Side-chain replacements in an antibody Fv against a Burkholderiales GIY-YIG domain-containing protein

The starting design was an antibody Fv that sat on a patch of helix and loop in a GIY-YIG domain-containing protein from Burkholderiales, with VH making most of the contact. Every structure here, and every gain, loss or tie, was computed rather than measured.

Target sequence: MEFHLDANGTDGTRPLLYMWEIHDAQTGELRGRYVGKAVRGSRRPRNHYARNVRRLLASLPYRKCNPDGFRKVHRALATAVLKGDRITLTLLRNVGAEEDINEAERATIEATGCTLNG

Starting design: VH: QVQLVESGGGVVRPGRSLRLSCAASGFILLEEGMNWVRQAPGKGLEWVAYISPFGVRIYYRDSVKGRFTISRDDSKNTLYLQMNSLRTEDTAVYYCARMHVVELDEYPYIQIMDVWGLGTTVTVSS VL: DIVMTQSPLSLSVTPGEPASISCRSSQSLVNDDGLNLLDWYLQKPGHSPQLLIYLASKRFSGVPDRFSGSGSGTEYTLKISRVEAEDVGVYYCMQSLKHPLTFGQGTKLEIK

This is the structural model for those sequences.
């Protein structure tokens, strides 16, 4: 899966929030947005999603007991790859040690109007 | 809003063919698992066929294997059931239903039939 | 195939009274993650089926809290704490552990 990374000045080695966006290749319209958290830095969002999309498009199961259980965000990214849509990963900000990363994620999902969370 | 509308039902003689359509709106059909479920007059629900997200996995009930084909047209956001060599036992109301992934707070995720169409009636009689 | 058996097949209830429907499977519905893959549906007269309960006990969005599900393994129960007129219809259990997906025979609930 090819995507554009916008590090946005965020320290990729520290806890952070990140955002996936999909824009229509022809119209440039926003097709979907997903916000996630990474407690151990940016390696997970940069690799995890690409791996799952690759597995889905190669007809590999999500899991043995749940072969079709790919997440909404994985399915939307897979569709974007098939359509040639623009895929962007933005590292939104670091989350401080005193901050609850789960609450920060939830608040950011709400504030940005995400369509691919859940 | 999420909606499923079936069409293409009718009255046909045994051995004939019909193609059912299920038009989806409010979601991307390619990204969802889909079922066909039927109900004979006065009887219970019977699963017929399943197609996975992206069409990777397709399953049929044994009594329709080789006669029925589940498919979709992504450009029309429409699911199909091609029914060949119809028998009187295939007489039923046919529903399409979305087999949607529920993303639980904790791993793992599962699929449920959360949205059903209104049904279309197929009658096979001589 | 996993055989799903419901009892009773018919139930007549006075409004405001509880109702209970049981569902038994020919094999365990527990998946590798310990989840009970049993769902309950209601088909109201003249309507398509609607999901009530999934994972044996979780209420689907918009389902009143008078509906509850319980059970594990091969035995499951749907309970309605106080039956209302709008609860009339046919109730189905269904397993989603293995294809073919299979339903119980249905339980018709009527008001006395």

Numbering is sequential along each chain, and binder residues carry a VH or VL label. In CDR-H2, VH F54 lay against target L56, R75, A78 and L82, while VH Y50 and VH R57 held target D68. Acidic side chains met the target's arginines: VH E32 paired with R75, VH E103 with R71, and VL D33 with R63.

Trial 1 made the replacement VH S52N in CDR-H2, where the serine only grazed target D68. The variant ranked far lower than the parent, meaning the best design so far. It had no reliable pose, so the cause is uncertain, but asparagine may have been too large for a spot among the residues surrounding target D68.

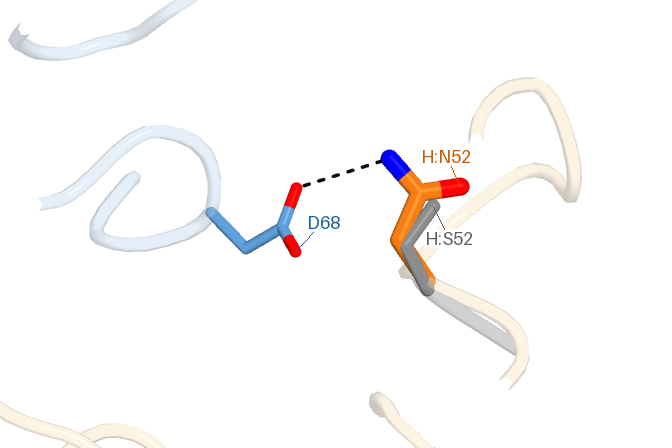
VH S52N beside target D68, with the old side chain gray, the new one orange and target residues blue. Here and below, any dashes link polar atoms that lie close in one sampled model; the text follows the consensus of the predictions, so the two can differ.

Trial 2 combined VH Y107D and VH Q111V in CDR-H3. The tyrosine had rested on target R63 and hydrogen-bonded to it, and the glutamine had lightly touched target D68. Predicted affinity was lower, and the complex could not be placed with confidence. Aspartate may have been too short to take over the tyrosine's contact, though the valine could also have been responsible.

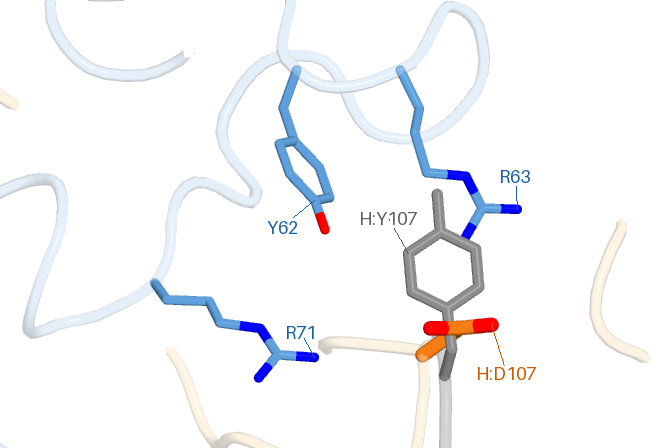
VH Y107D with target Y62, R63 and R71.

Trial 3 paired VH R57M in CDR-H2 with VL D33W in CDR-L1. The arginine had lain along target P67 and D68, forming a salt bridge with the latter, and the aspartate had bridged to target R63. Computed binding went down sharply. No dependable pose emerged, but neither new side chain could form a salt bridge, so lost charge pairing was a plausible cause. The two effects could not be separated.

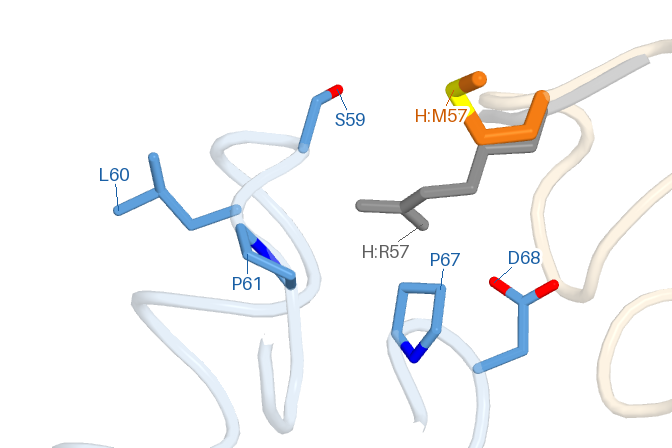
VH R57M, laid onto the parent's pose, with target S59, L60, P61, P67 and D68.

Trial 4 introduced VH E31M in CDR-H1 and VL D32V in CDR-L1. The glutamate had contacted target R75 and T79, hydrogen-bonding to T79 and, through its own backbone, to R75. The aspartate had leaned on target C65. By the model, this variant was much less likely to bind, and its placement was uncertain. Both replacements exchanged an acid for a hydrophobic group near an arginine-rich surface, and either could have been costly.

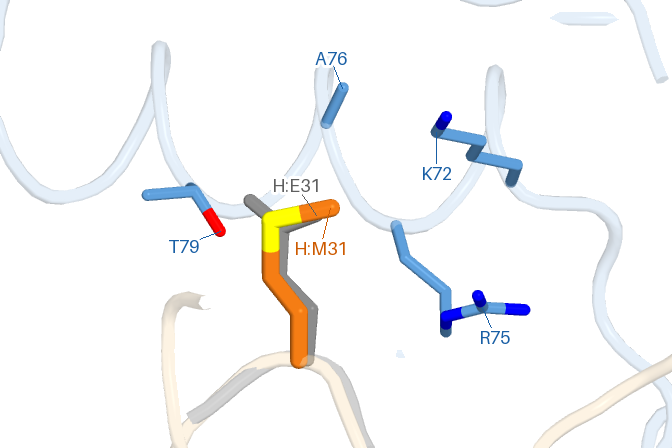
VH E31M with target K72, R75, A76 and T79.

Trial 5 tried VH Y107D again, now with VH Q111R, replacing the tyrosine on target R63 and the glutamine near target D68. It scored about level with the parent, which was kept. VH D107 only brushed target R71, VH R111 hydrogen-bonded to target N66, and VH P53 came away from target D68. Since only VH position 111 differed from trial 2, arginine suited it better than valine in this background, perhaps because a long polar side chain could reach the target loop.

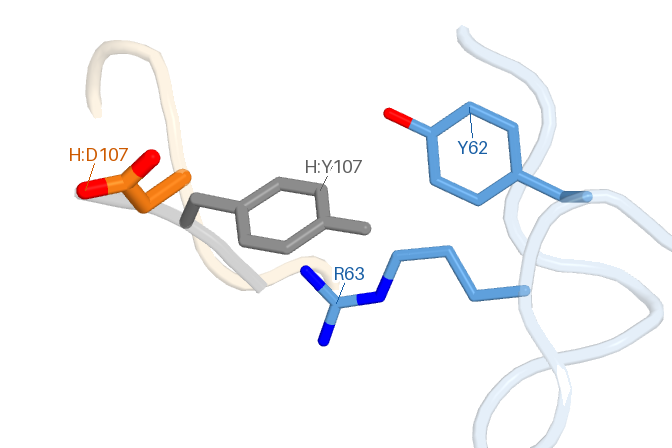
VH Y107D with target Y62 and R63.

Trial 6 made VH R57N and VH E103Y. The arginine had paired with target D68. The glutamate, in CDR-H3, had formed a salt bridge with target R71, touched G118 and hydrogen-bonded to the backbone of K72. The variant scored far below the parent and gave no trustworthy pose. As in trial 3, removing charged partners probably hurt, though neither replacement was tested alone.

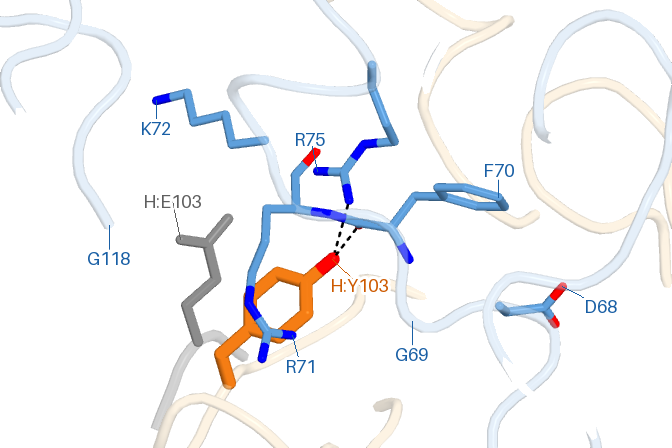
VH E103Y with target D68, G69, F70, R71, K72, R75 and G118.

Trial 7 was the single replacement VH V56A in CDR-H2, where valine had sat against target S59. Predicted affinity was much higher, and this variant became the parent. Alanine touched the same serine, so the contacts did not explain the gain. One possibility is that the branched valine was slightly crowded, and a lone methyl group let the loop settle more comfortably.

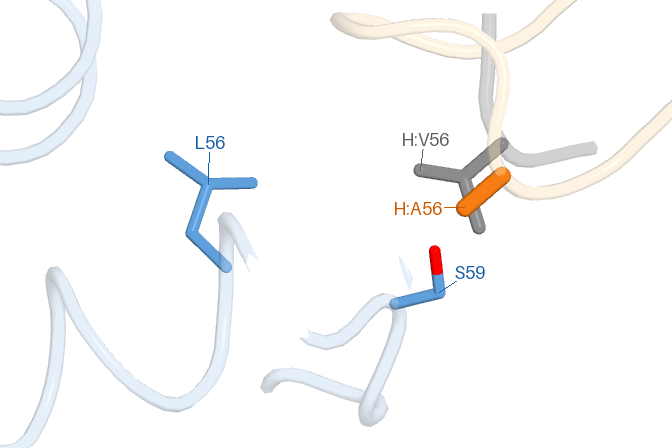
VH V56A with target L56 and S59.

Trial 8 made VH Y107E, at a tyrosine that in the new parent lay against target Y62 and R63. Computed binding went up, and the replacement was carried forward with VH A56. Glutamate kept both contacts while adding a hydrogen bond to target Y62 and a salt bridge to R63. Elsewhere, VH Q111 gained a hydrogen bond to target N66, and VL D33 lost its bridge to target R63. Being a methylene longer than aspartate, glutamate probably reached a charge partner that the shorter acid had missed.

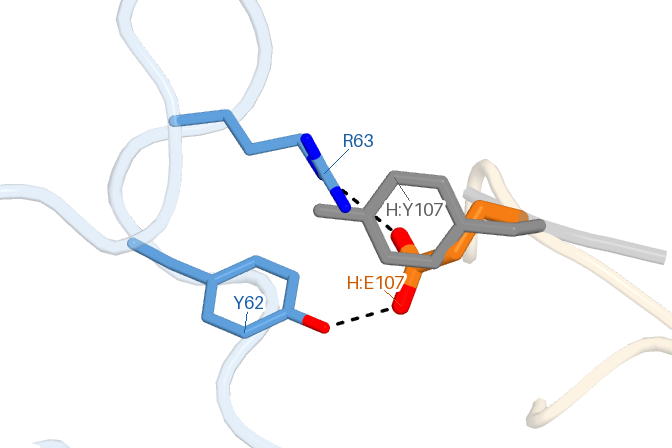
VH Y107E with target Y62 and R63.

Trial 9 combined VH E31S and VL D32P. The glutamate had engaged target R75 and T79, while the aspartate by now only skimmed target C65. This design ranked far lower than the parent. Serine kept the backbone hydrogen bond to target R75 but lost the contacts with T79, and proline settled against target C65. The interface also shifted: VH I28 met target T79, VH Q111 met D68 and VL D33 regained R63, while VH R57 lost its packing against target D68 and VH E107 its salt bridge. The serine's short reach may have mattered, but the proline could have shared the blame.

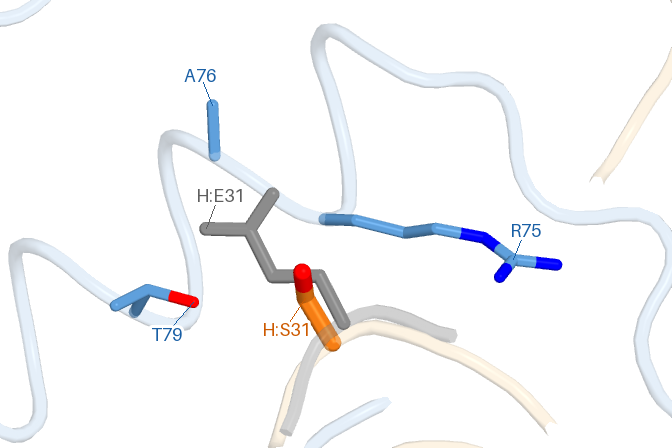
VH E31S with target R75, A76 and T79.

Trial 10 made VH V101L in CDR-H3, where valine had rested on target R75. The model judged the variant less likely to bind. Leucine still touched that arginine, but VH P53 no longer did, and VH E103 lost its packing and salt bridge with target R71. VL D33 recovered its bridge to target R63. The extra bulk seemed to displace useful neighbors without finding a new partner of its own.

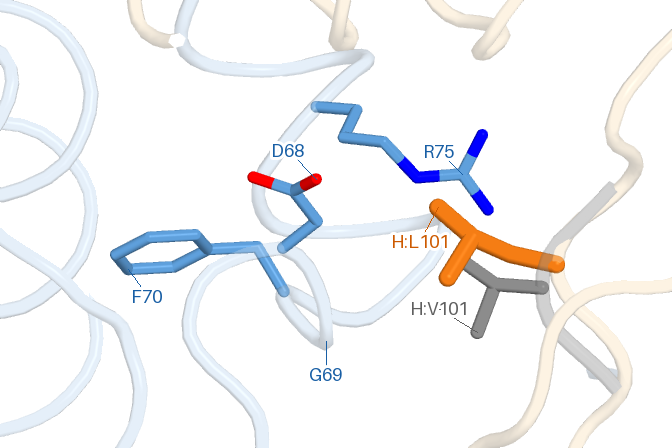
VH V101L with target D68, G69, F70 and R75.

Trial 11 tested VH P108V, at a CDR-H3 proline with no consistent target contact. Predicted affinity was far lower. Valine made no lasting contact either, yet VH E103 lost its packing against target R71 and its hydrogen bond to the K72 backbone, and VH E31 lost its packing against target T79. Proline restricts the backbone, so it had probably held the loop in a shape that positioned other residues.

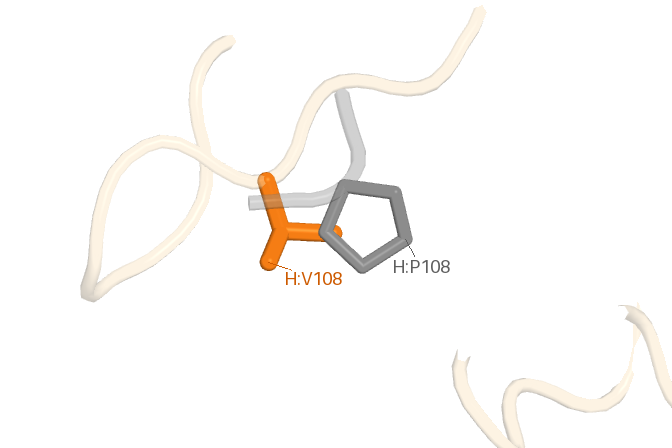
VH P108V, with no target residue close enough to be drawn.

Trial 12 joined VH L30I in CDR-H1 with VH E107Y. The leucine had made glancing contact with target T79 and L82, and the glutamate had bonded to target Y62 and R63. The pair scored far below the parent. Isoleucine made the same light contacts, tyrosine found no stable partner, and VH Q111 lost its hydrogen bond to target N66. Undoing trial 8 likely explained part of the drop. Its size suggested that isoleucine, which branches closer to the backbone, added a cost.

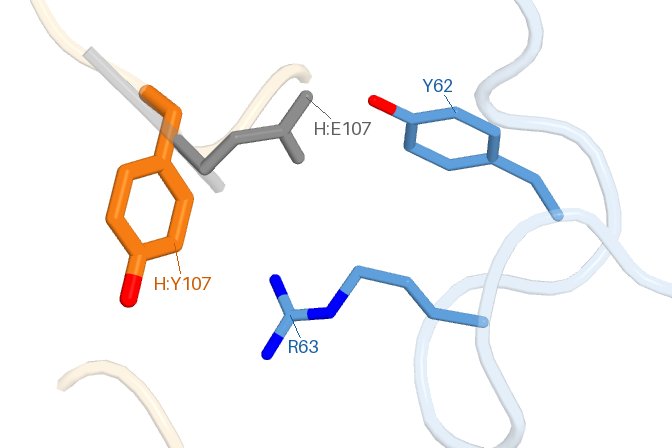
VH E107Y with target Y62 and R63.

Trial 13 made VH E31F alone, replacing the glutamate that hydrogen-bonded to target R75 and T79. Computed binding fell steeply, and no pose could be trusted. With methionine, serine and phenylalanine all appearing in much lower-ranked designs, the position seemed to favor a polar side chain long enough to reach target T79, perhaps helped by a negative charge near R75.

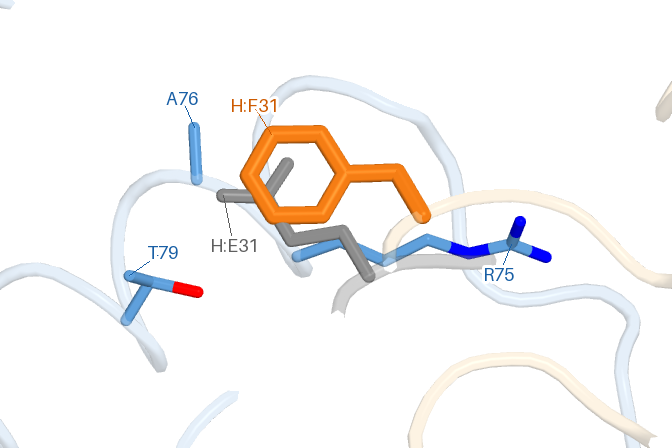
VH E31F with target R75, A76 and T79.

Trial 14 combined VH E107Y and VH Y109K in CDR-H3. The glutamate had held target Y62 and R63, while VH Y109 had lain against target R71 and used its backbone to hydrogen-bond to N66. The variant ranked higher and became the parent. VH Y107 only grazed target Y62 and R63, and VH K109 sat near the like-charged target R63, which would normally be unfavorable. However, VH P108 now contacted target Y62 and R71 and made a backbone hydrogen bond to N66, although VH E31 lost its packing against target T79. VH E107Y alone would simply have restored the lower-ranked trial 7 design, so the gain pointed to the lysine. Its own contact did not explain this, but replacing the aromatic ring may have let the loop reseat.

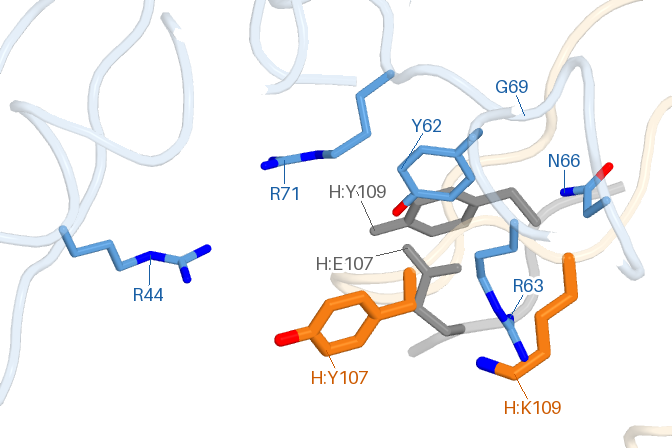
VH Y109K and VH E107Y with target R44, Y62, R63, N66, G69 and R71.

The trial 14 design was the best overall and ranked far higher than the start, from which it differed only by VH V56A and VH Y109K. Its interface was predicted with confidence and included salt bridges from VH E106 to target R44 and from VL D33 to target R63.

Final design: VH: QVQLVESGGGVVRPGRSLRLSCAASGFILLEEGMNWVRQAPGKGLEWVAYISPFGARIYYRDSVKGRFTISRDDSKNTLYLQMNSLRTEDTAVYYCARMHVVELDEYPKIQIMDVWGLGTTVTVSS VL: DIVMTQSPLSLSVTPGEPASISCRSSQSLVNDDGLNLLDWYLQKPGHSPQLLIYLASKRFSGVPDRFSGSGSGTEYTLKISRVEAEDVGVYYCMQSLKHPLTFGQGTKLEIK

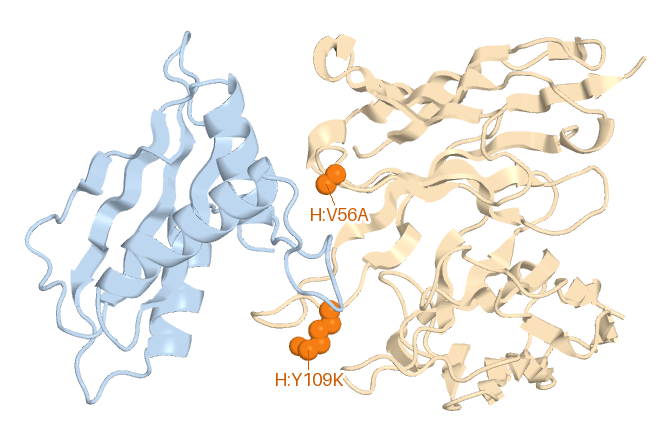
The whole final complex, with the target pale blue, the binder pale orange and the side chains that differ from the start as orange spheres.

Overall, the predictions favored a binder that met this target's arginines with acids: VH E32 at R75, VH E103 at R71, VH E106 at R44 and VL D33 at R63. The best design also kept VH R57 and VH Y50 on target D68, and aromatic VH F54 on the patch around target L56, A78 and L82, though none of these roles was tested singly. There was more direct support for glutamate at VH 31, a small alanine at VH 56, valine over leucine at VH 101 and proline at VH 108. A long polar residue at VH 111 appeared to suit target N66. Glutamate helped at VH 107 while VH 109 was tyrosine, but tyrosine at VH 107 with lysine at VH 109 ranked higher still. The predictions argued against added bulk at VH 52 or VH 101, against trading several charged contacts for neutral ones, and against treating a loop proline as dispensable because it did not touch the target.